Client: The target is an HTH gntR-type domain-containing protein from Nocardiopsis ansamitocini: MVSGAPIAVSSPGGTDALTGRLKGWSAGPGALYRKLAAALARLVEEGSLAKGERLPSERVLATALGISRTTVVAAYNELRAAGVLDGRKGSGARVDRHR

The starting nanobody is: QVQLVESGGGLVQAGDSLRLSCAASGRTTNRGAMGWFRQALGKEREFVAVIYWFSGSTYYTDSVKGRFTISRDNAKNTVYLQMNSLKPEDTAVYYCARSSSLSIAELRRGEGYDYWGQGTQVTVSS

Predicted complex (target, then binder):
């Protein structure tokens, strides 16, 4: 059994696989967008979201998690500022390929 | 450009505690990770612990879980390794290291570190 195996986010069912791996992300105190960003960062750190992997659009993920689009936008922006997602123009919601 | 200076090593008895510090020059980013490696005489350098700045996630080698705690002080640009219940097997030179890598697998292997300190000796007598 390979711990931390990549999630094929862009494949059919990929968004569902991602939300399954995020189970429990909202637990505990603090702003939803910070908790989501930290949970996504941990998936990247552990290899579940591979370098260069494209995450769902903010709208798609918000629907899948049952939260506001604004929360997902804020989380993705935090990840870009932290270098977890690629911050370059035109990169979309993509895990940084160079780290 | 970034320099890492370790301190806090020394000679102690088994069961004692020590706290290592690693001060980084320049407060340039809250990105990536900082961690500790150790190298015992005649052995290869091995991963001890790492903390990711953004997520706050900490990762440890199995032999130190429950005894060592990595932490940081953002205001001082410093990372600490609190080492409790020290054993003779913990005797080594401890190195601080800094990385921009997003991959814990790389960091556990000692890969992707951009800066290394000079090391501080920890000796635990039985």
């Amino acid at each position: 059994m390979v711990s931390g195996a990549p999630i094929a986010v862009s494949s059919p069912g990929g968004t569902d696989a991602l939300t399954g791996r995020l189970k429990g992300w909202s637990a505990g105190p603090g702003a939803l967008y910070r908790k989501l960003a930290a949970a996504l960062a941990r998936l990247v750190e552990e290899g579940s979201l591979a370098k260069g992997e494209r995450l769902p659009s903010e709208r798609v993920l918000a629907t899948a998690l049952g939260i506001s689009r604004t929360t997902v936008v804020a989380a993705y922006n935090e990840l870009r500022a932290a270098g977890v997602l690629d911050g370059r123009k035109g990169s979309g919601a993509r895990v940084d390929r160079h780290r | 450009q970034v320099q890492l200076v370790e301190s806090g090593g020394g000679l102690v008895q088994a069961g004692d505690s020590l706290r290592l510090s690693c001060a980084a020059s320049g407060r340039t980013t809250n990105r990536g990770a900082m961690g500790w490696f150790r190298q015992a005489l005649g052995k290869e350098r091995e991963f001890v612990a790492v903390i990711y700045w953004f997520s706050g996630s900490t990762y440890y080698t199995d032999s130190v879980k429950g005894r060592f705690t990595i932490s940081r002080d953002n205001a001082k640009n410093t990372v600490y390794l609190q080492m409790n219940s020290l054993k003779p097997e913990d005797t080594a030179v401890y190195y601080c290291a800094r990385s921009s890598s997003l991959s814990i697998a790389e960091l556990r292997r000692g890969e992707g570190y951009d800066y290394w300190g000079q090391g501080t000796q920890v000796t635990v007598s039985s």

How does it sit?

Consultant: All structures and effects on binding here are computed, not measured. Numbering is sequential along each chain, without an antibody scheme. The target's helical E45 is central: CDR2 residues S55, S57 and Y59 hydrogen-bond to it, Y52 lies against it, and CDR3's I104 pairs with it backbone to backbone. CDR2's F54 rests among target A37, A41, E78, L79 and A82. In CDR3, L102 meets target V44, V84 and R99, while E106 forms a salt bridge to target K51. CDR1's R31 hydrogen-bonds to the target's A81 backbone, near the target's similarly charged R99.

Client: Taking that as the parent sequence, what does R31F+Y52R+E106S do?

Consultant: It scores far below the parent, and no reliable pose emerges. The substitutions remove the side chains bonding to target A81 and K51, and the ring against target E45. Their individual effects cannot be separated.

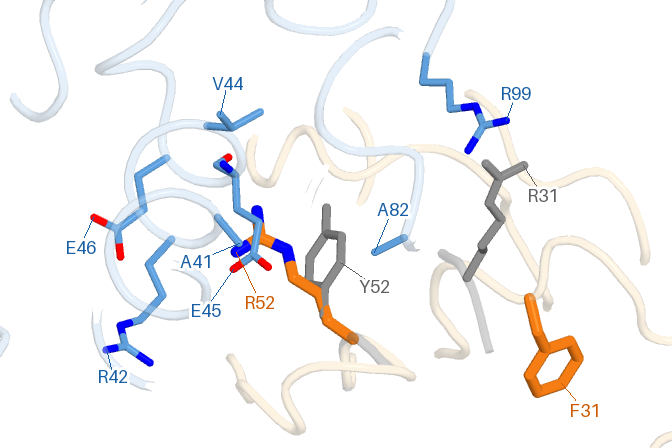
R31F and Y52R overlaid on the parent pose near target E45, A82 and R99, with old side chains gray, new ones orange and target residues blue. Here and below, any dashes link polar atoms that lie close in one sampled model; some don't hold up in repeat predictions, and the text doesn't count them.

Client: What about S101R, in CDR3?

Consultant: The modelled interface improves, and this becomes the parent sequence. Serine only grazes target R99, whereas arginine lies against it. The longer side chain's added contact may outweigh the repulsion between positive charges.

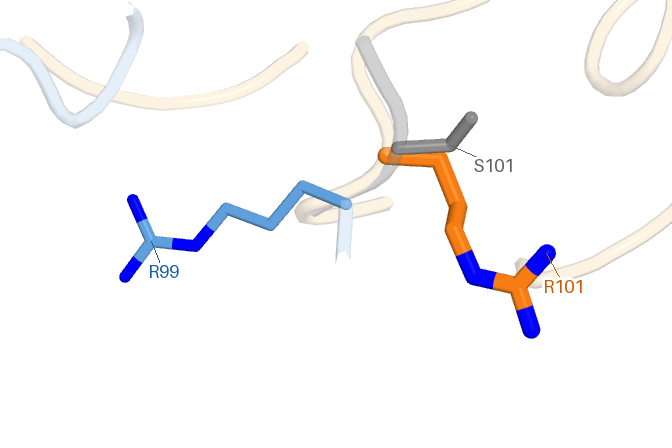
S101R beside target R99.

Client: And Y59L?

Consultant: It is predicted to bind much more weakly, so Y59 stays. In the parent, this tyrosine hydrogen-bonds to target E45 and E46. Leucine cannot, and might put a branched, nonpolar group beside those acids, but the variant's placement is too uncertain to tell.

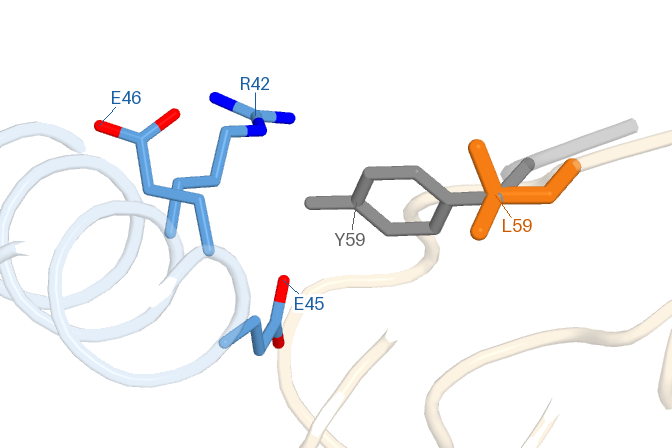
Y59L with target R42, E45 and E46.

Client: How does F54Y fare?

Consultant: It scores below the parent. The new hydroxyl bonds to target E78, but the ring loses target A41 and L79, and binder R101 now lies near the positive target K51. Nonpolar contact seems more valuable in this patch than the added hydrogen bond.

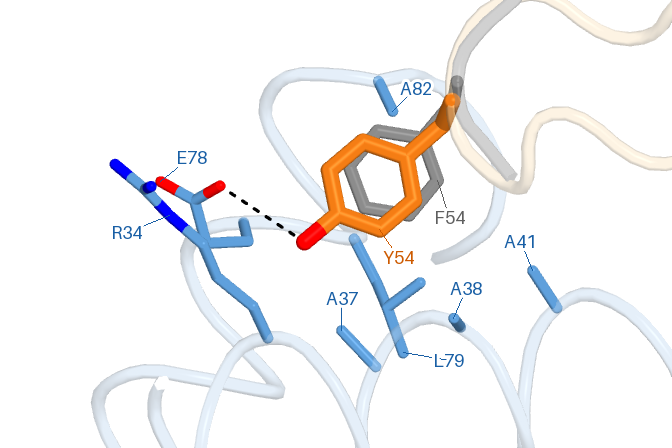
F54Y among target A37, A41, E78, L79 and A82.

Client: And the opposite exchange nearby, Y52F?

Consultant: This variant is predicted to bind more tightly and is carried forward. Both rings lie against target E45, so the contacts don't explain the gain. Possibly it avoids burying a hydroxyl that has no partner.

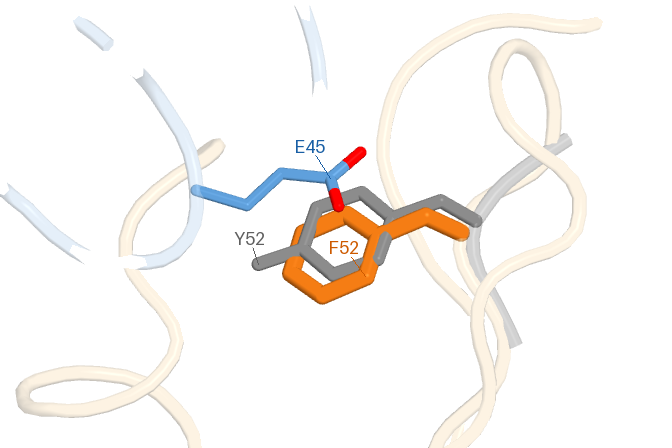
Y52F beside target E45.

Client: What happens with S57T+E106R?

Consultant: The modelled interface deteriorates sharply. Threonine preserves serine's contact with target R42 and hydrogen bond to target E45. Binder R106, however, replaces the salt bridge to target K51 with like charges, and binder R101 loses its hold on target R99. Charge reversal is the likelier cause, though it is not isolated.

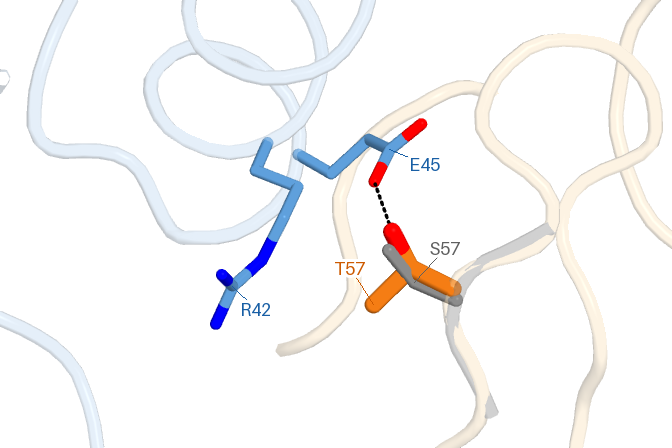
S57T with target R42 and E45.

Client: What of S103Y+I104L, in CDR3?

Consultant: It scores about level with the parent, which is retained. Where serine hardly reaches the target, tyrosine meets target V44, K51 and R99 and bonds to the target's D96 backbone. Leucine keeps the backbone bond to target E45. Binder Y59 gains contact with target E46, but binder L102 loses target V44, perhaps offsetting the gains.

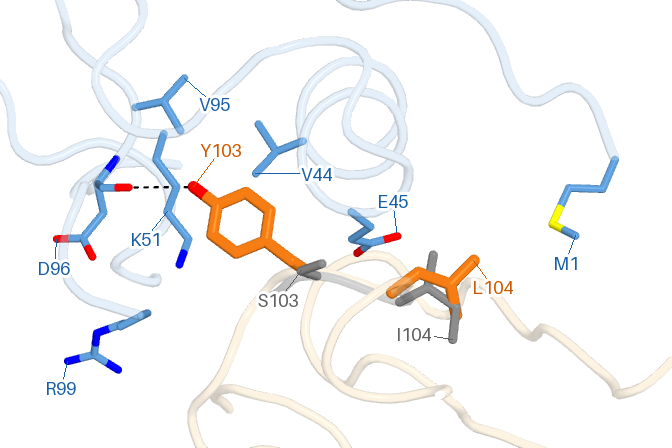
S103Y+I104L with target V44, E45, K51, D96 and R99.

Client: And S103L alone?

Consultant: Predicted binding is essentially unchanged, so serine stays. Leucine only skims target V44 through G47 and R99, apparently burying too little surface to matter.

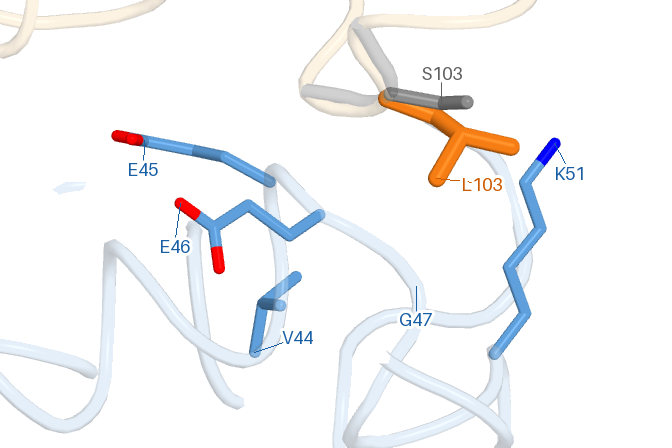
S103L near target V44, E45, E46 and G47.

Client: How about F52Y+F54R+I104G?

Consultant: It scores far below the parent, with no dependable pose. It restores the less favored tyrosine, puts a charge where phenylalanine meets a largely nonpolar target patch, and may loosen the loop that bonds to the target's E45 backbone. Any of these could contribute.

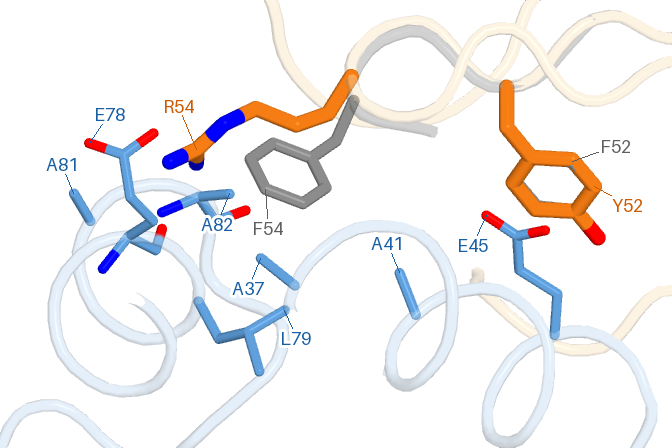
F54R and F52Y overlaid on the parent pose near target A41, E45, L79 and A82.

Client: And F52H+I104P?

Consultant: Predicted binding is much weaker, and the binder cannot be placed reliably. Proline lacks a backbone NH and constrains the loop, which could disrupt the pairing with target E45. Histidine also makes the ring beside that residue more polar, so the blame may be shared.

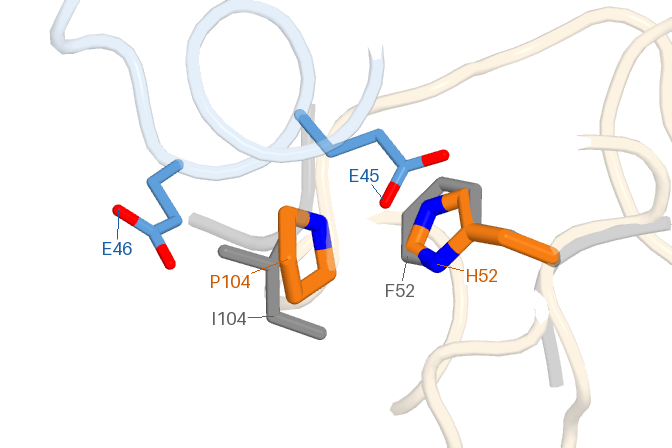
F52H+I104P with target E45 and E46.

Client: What does R31L+S55K give?

Consultant: A variant that scores far below the parent and has no trustworthy pose. Leucine cannot reproduce arginine's hydrogen bond to the target's A81 backbone. Lysine complements target E45 in charge, but may be too long for the place where serine bonds to it.

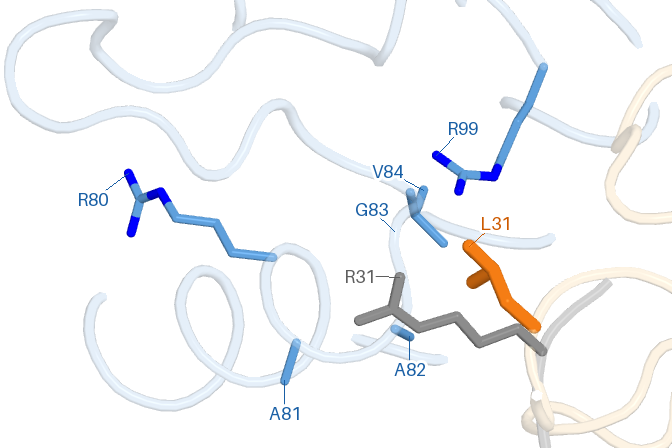
R31L overlaid on the parent pose near target A81, A82 and R99.

Client: What about N30R+F54L+S100H?

Consultant: It scores above the parent and replaces it. Leucine keeps the nonpolar target A41, L79 and A82 while giving up target A37 and E78. Binder R30 brushes target A82, where asparagine has no steady contact, and binder H100, like serine, only grazes target R99. Binder S55 also gains contact with target A38, and binder Y59 a hydrogen bond to target E45. No single substitution can take the credit.

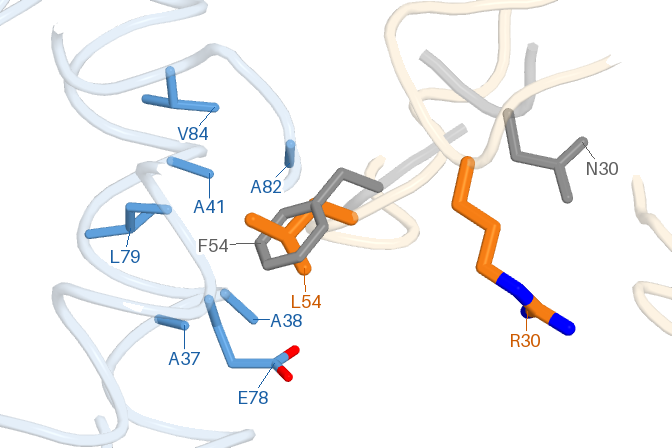
F54L and N30R with target A41, E78, L79 and A82.

Client: And A33G+L102T?

Consultant: The modelled interface improves, giving a new parent sequence. Binder position 33 has no steady contact either way. Threonine gives up leucine's close fit against target V44, V84 and R99 and its backbone bond to R99, and binder Y59 loses its bond to target E45. However, binder R31 moves from target A82 and the charge of target R99 to bond with the target's G83 backbone and form a salt bridge with target D96. Either smaller residue might permit that shift.

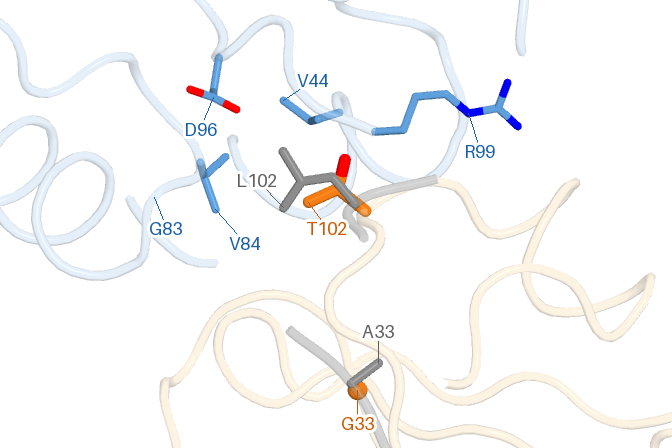
A33G+L102T with target V44, G83, V84, D96 and R99.

Client: What does S103Y do in this parent?

Consultant: It is predicted to bind much more weakly. Tyrosine now merely brushes target V44, E45 and R99. Although binder Y59 gains contacts, binder R31 loses its bonds to the backbone of target G83, H98 and R99. The earlier tolerance, alongside I104L, suggests that the cost of this ring depends on its neighbors, perhaps on R31's new position.

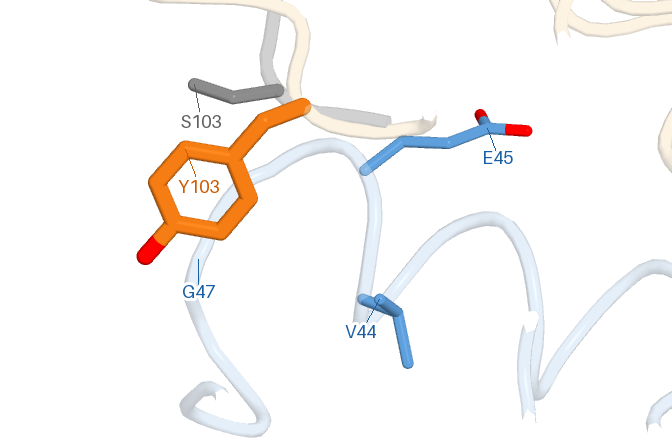
S103Y near target V44, E45 and G47.

Client: How does R101Q compare?

Consultant: It scores below the parent. Glutamine stays against target R99, removes the like charge and adds a hydrogen bond to that residue's backbone. But binder R31 loses its own bond there and its close contact with target G83, which may outweigh the local gain.

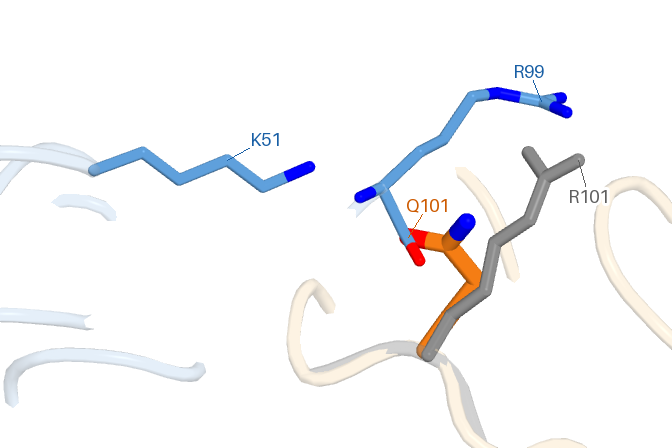
R101Q with target K51 and R99.

Client: And Y59S?

Consultant: The modelled interface holds about steady, and the parent is kept. Serine loses tyrosine's hydrogen bond to target E46, while binder I104 gains contact with target E45. Tyrosine thus looks dispensable here, so the Y59L result may reflect leucine itself or the earlier parent more than lost hydrogen bonds.

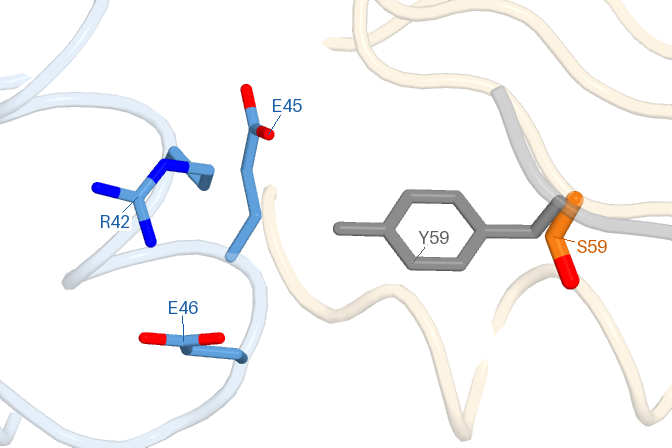
Y59S with target R42, E45 and E46.

Client: What about R31Y?

Consultant: The modelled interface deteriorates. Tyrosine settles against target A81 and A82, bonding to the A81 backbone, but forfeits the salt bridge to target D96 and the backbone bonds to target G83, H98 and R99. New hydrogen bonds from binder Y59 and T102 apparently don't compensate.

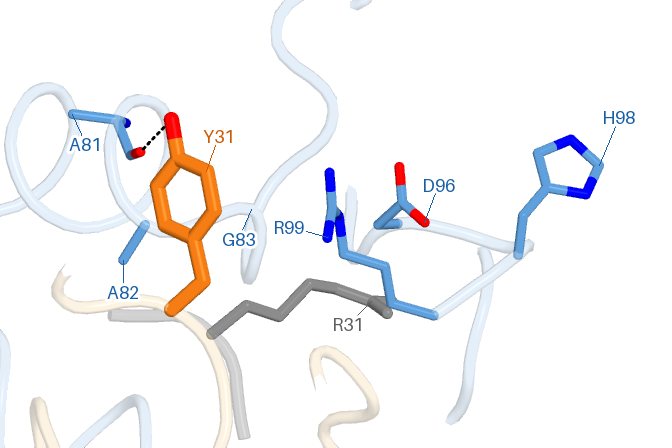
R31Y with target A81, A82, G83, D96, H98 and R99.

Client: Which design comes out best?

Consultant: The one carrying N30R+A33G+Y52F+F54L+S100H+S101R+L102T: QVQLVESGGGLVQAGDSLRLSCAASGRTTRRGGMGWFRQALGKEREFVAVIFWLSGSTYYTDSVKGRFTISRDNAKNTVYLQMNSLKPEDTAVYYCARSHRTSIAELRRGEGYDYWGQGTQVTVSS

It scores far above the start, with a confidently predicted interface in which binder R30 also forms a salt bridge to target E78.

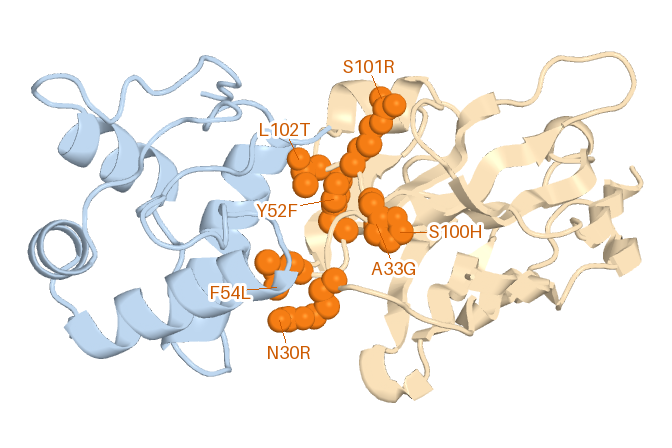
The final complex, with the target pale blue, the binder pale orange and side chains that differ from the start as orange spheres.

Client: So what does this target want from a binder?

Consultant: The predictions favor surrounding target E45 with phenylalanine at binder position 52, a small hydrogen-bonding residue at 55 and a backbone bond from 104. The target's A41 and L79 patch suits a nonpolar side chain at binder 54, either leucine or phenylalanine. Around this core, they favor binder R31 reaching target D96 and the nearby backbone, binder R101 against target R99, and binder E106 opposite target K51. Binder R30 and the smaller G33 and T102 are favored too, though only as parts of combinations.

They disfavor tyrosine at binder 31, 52 or 54, leucine at 59, glutamine at 101 and, in the final setting, tyrosine at 103. Positive charge at binder 54, 55 or 106 and glycine or proline at 104 also look risky, although that evidence comes only from combined substitutions.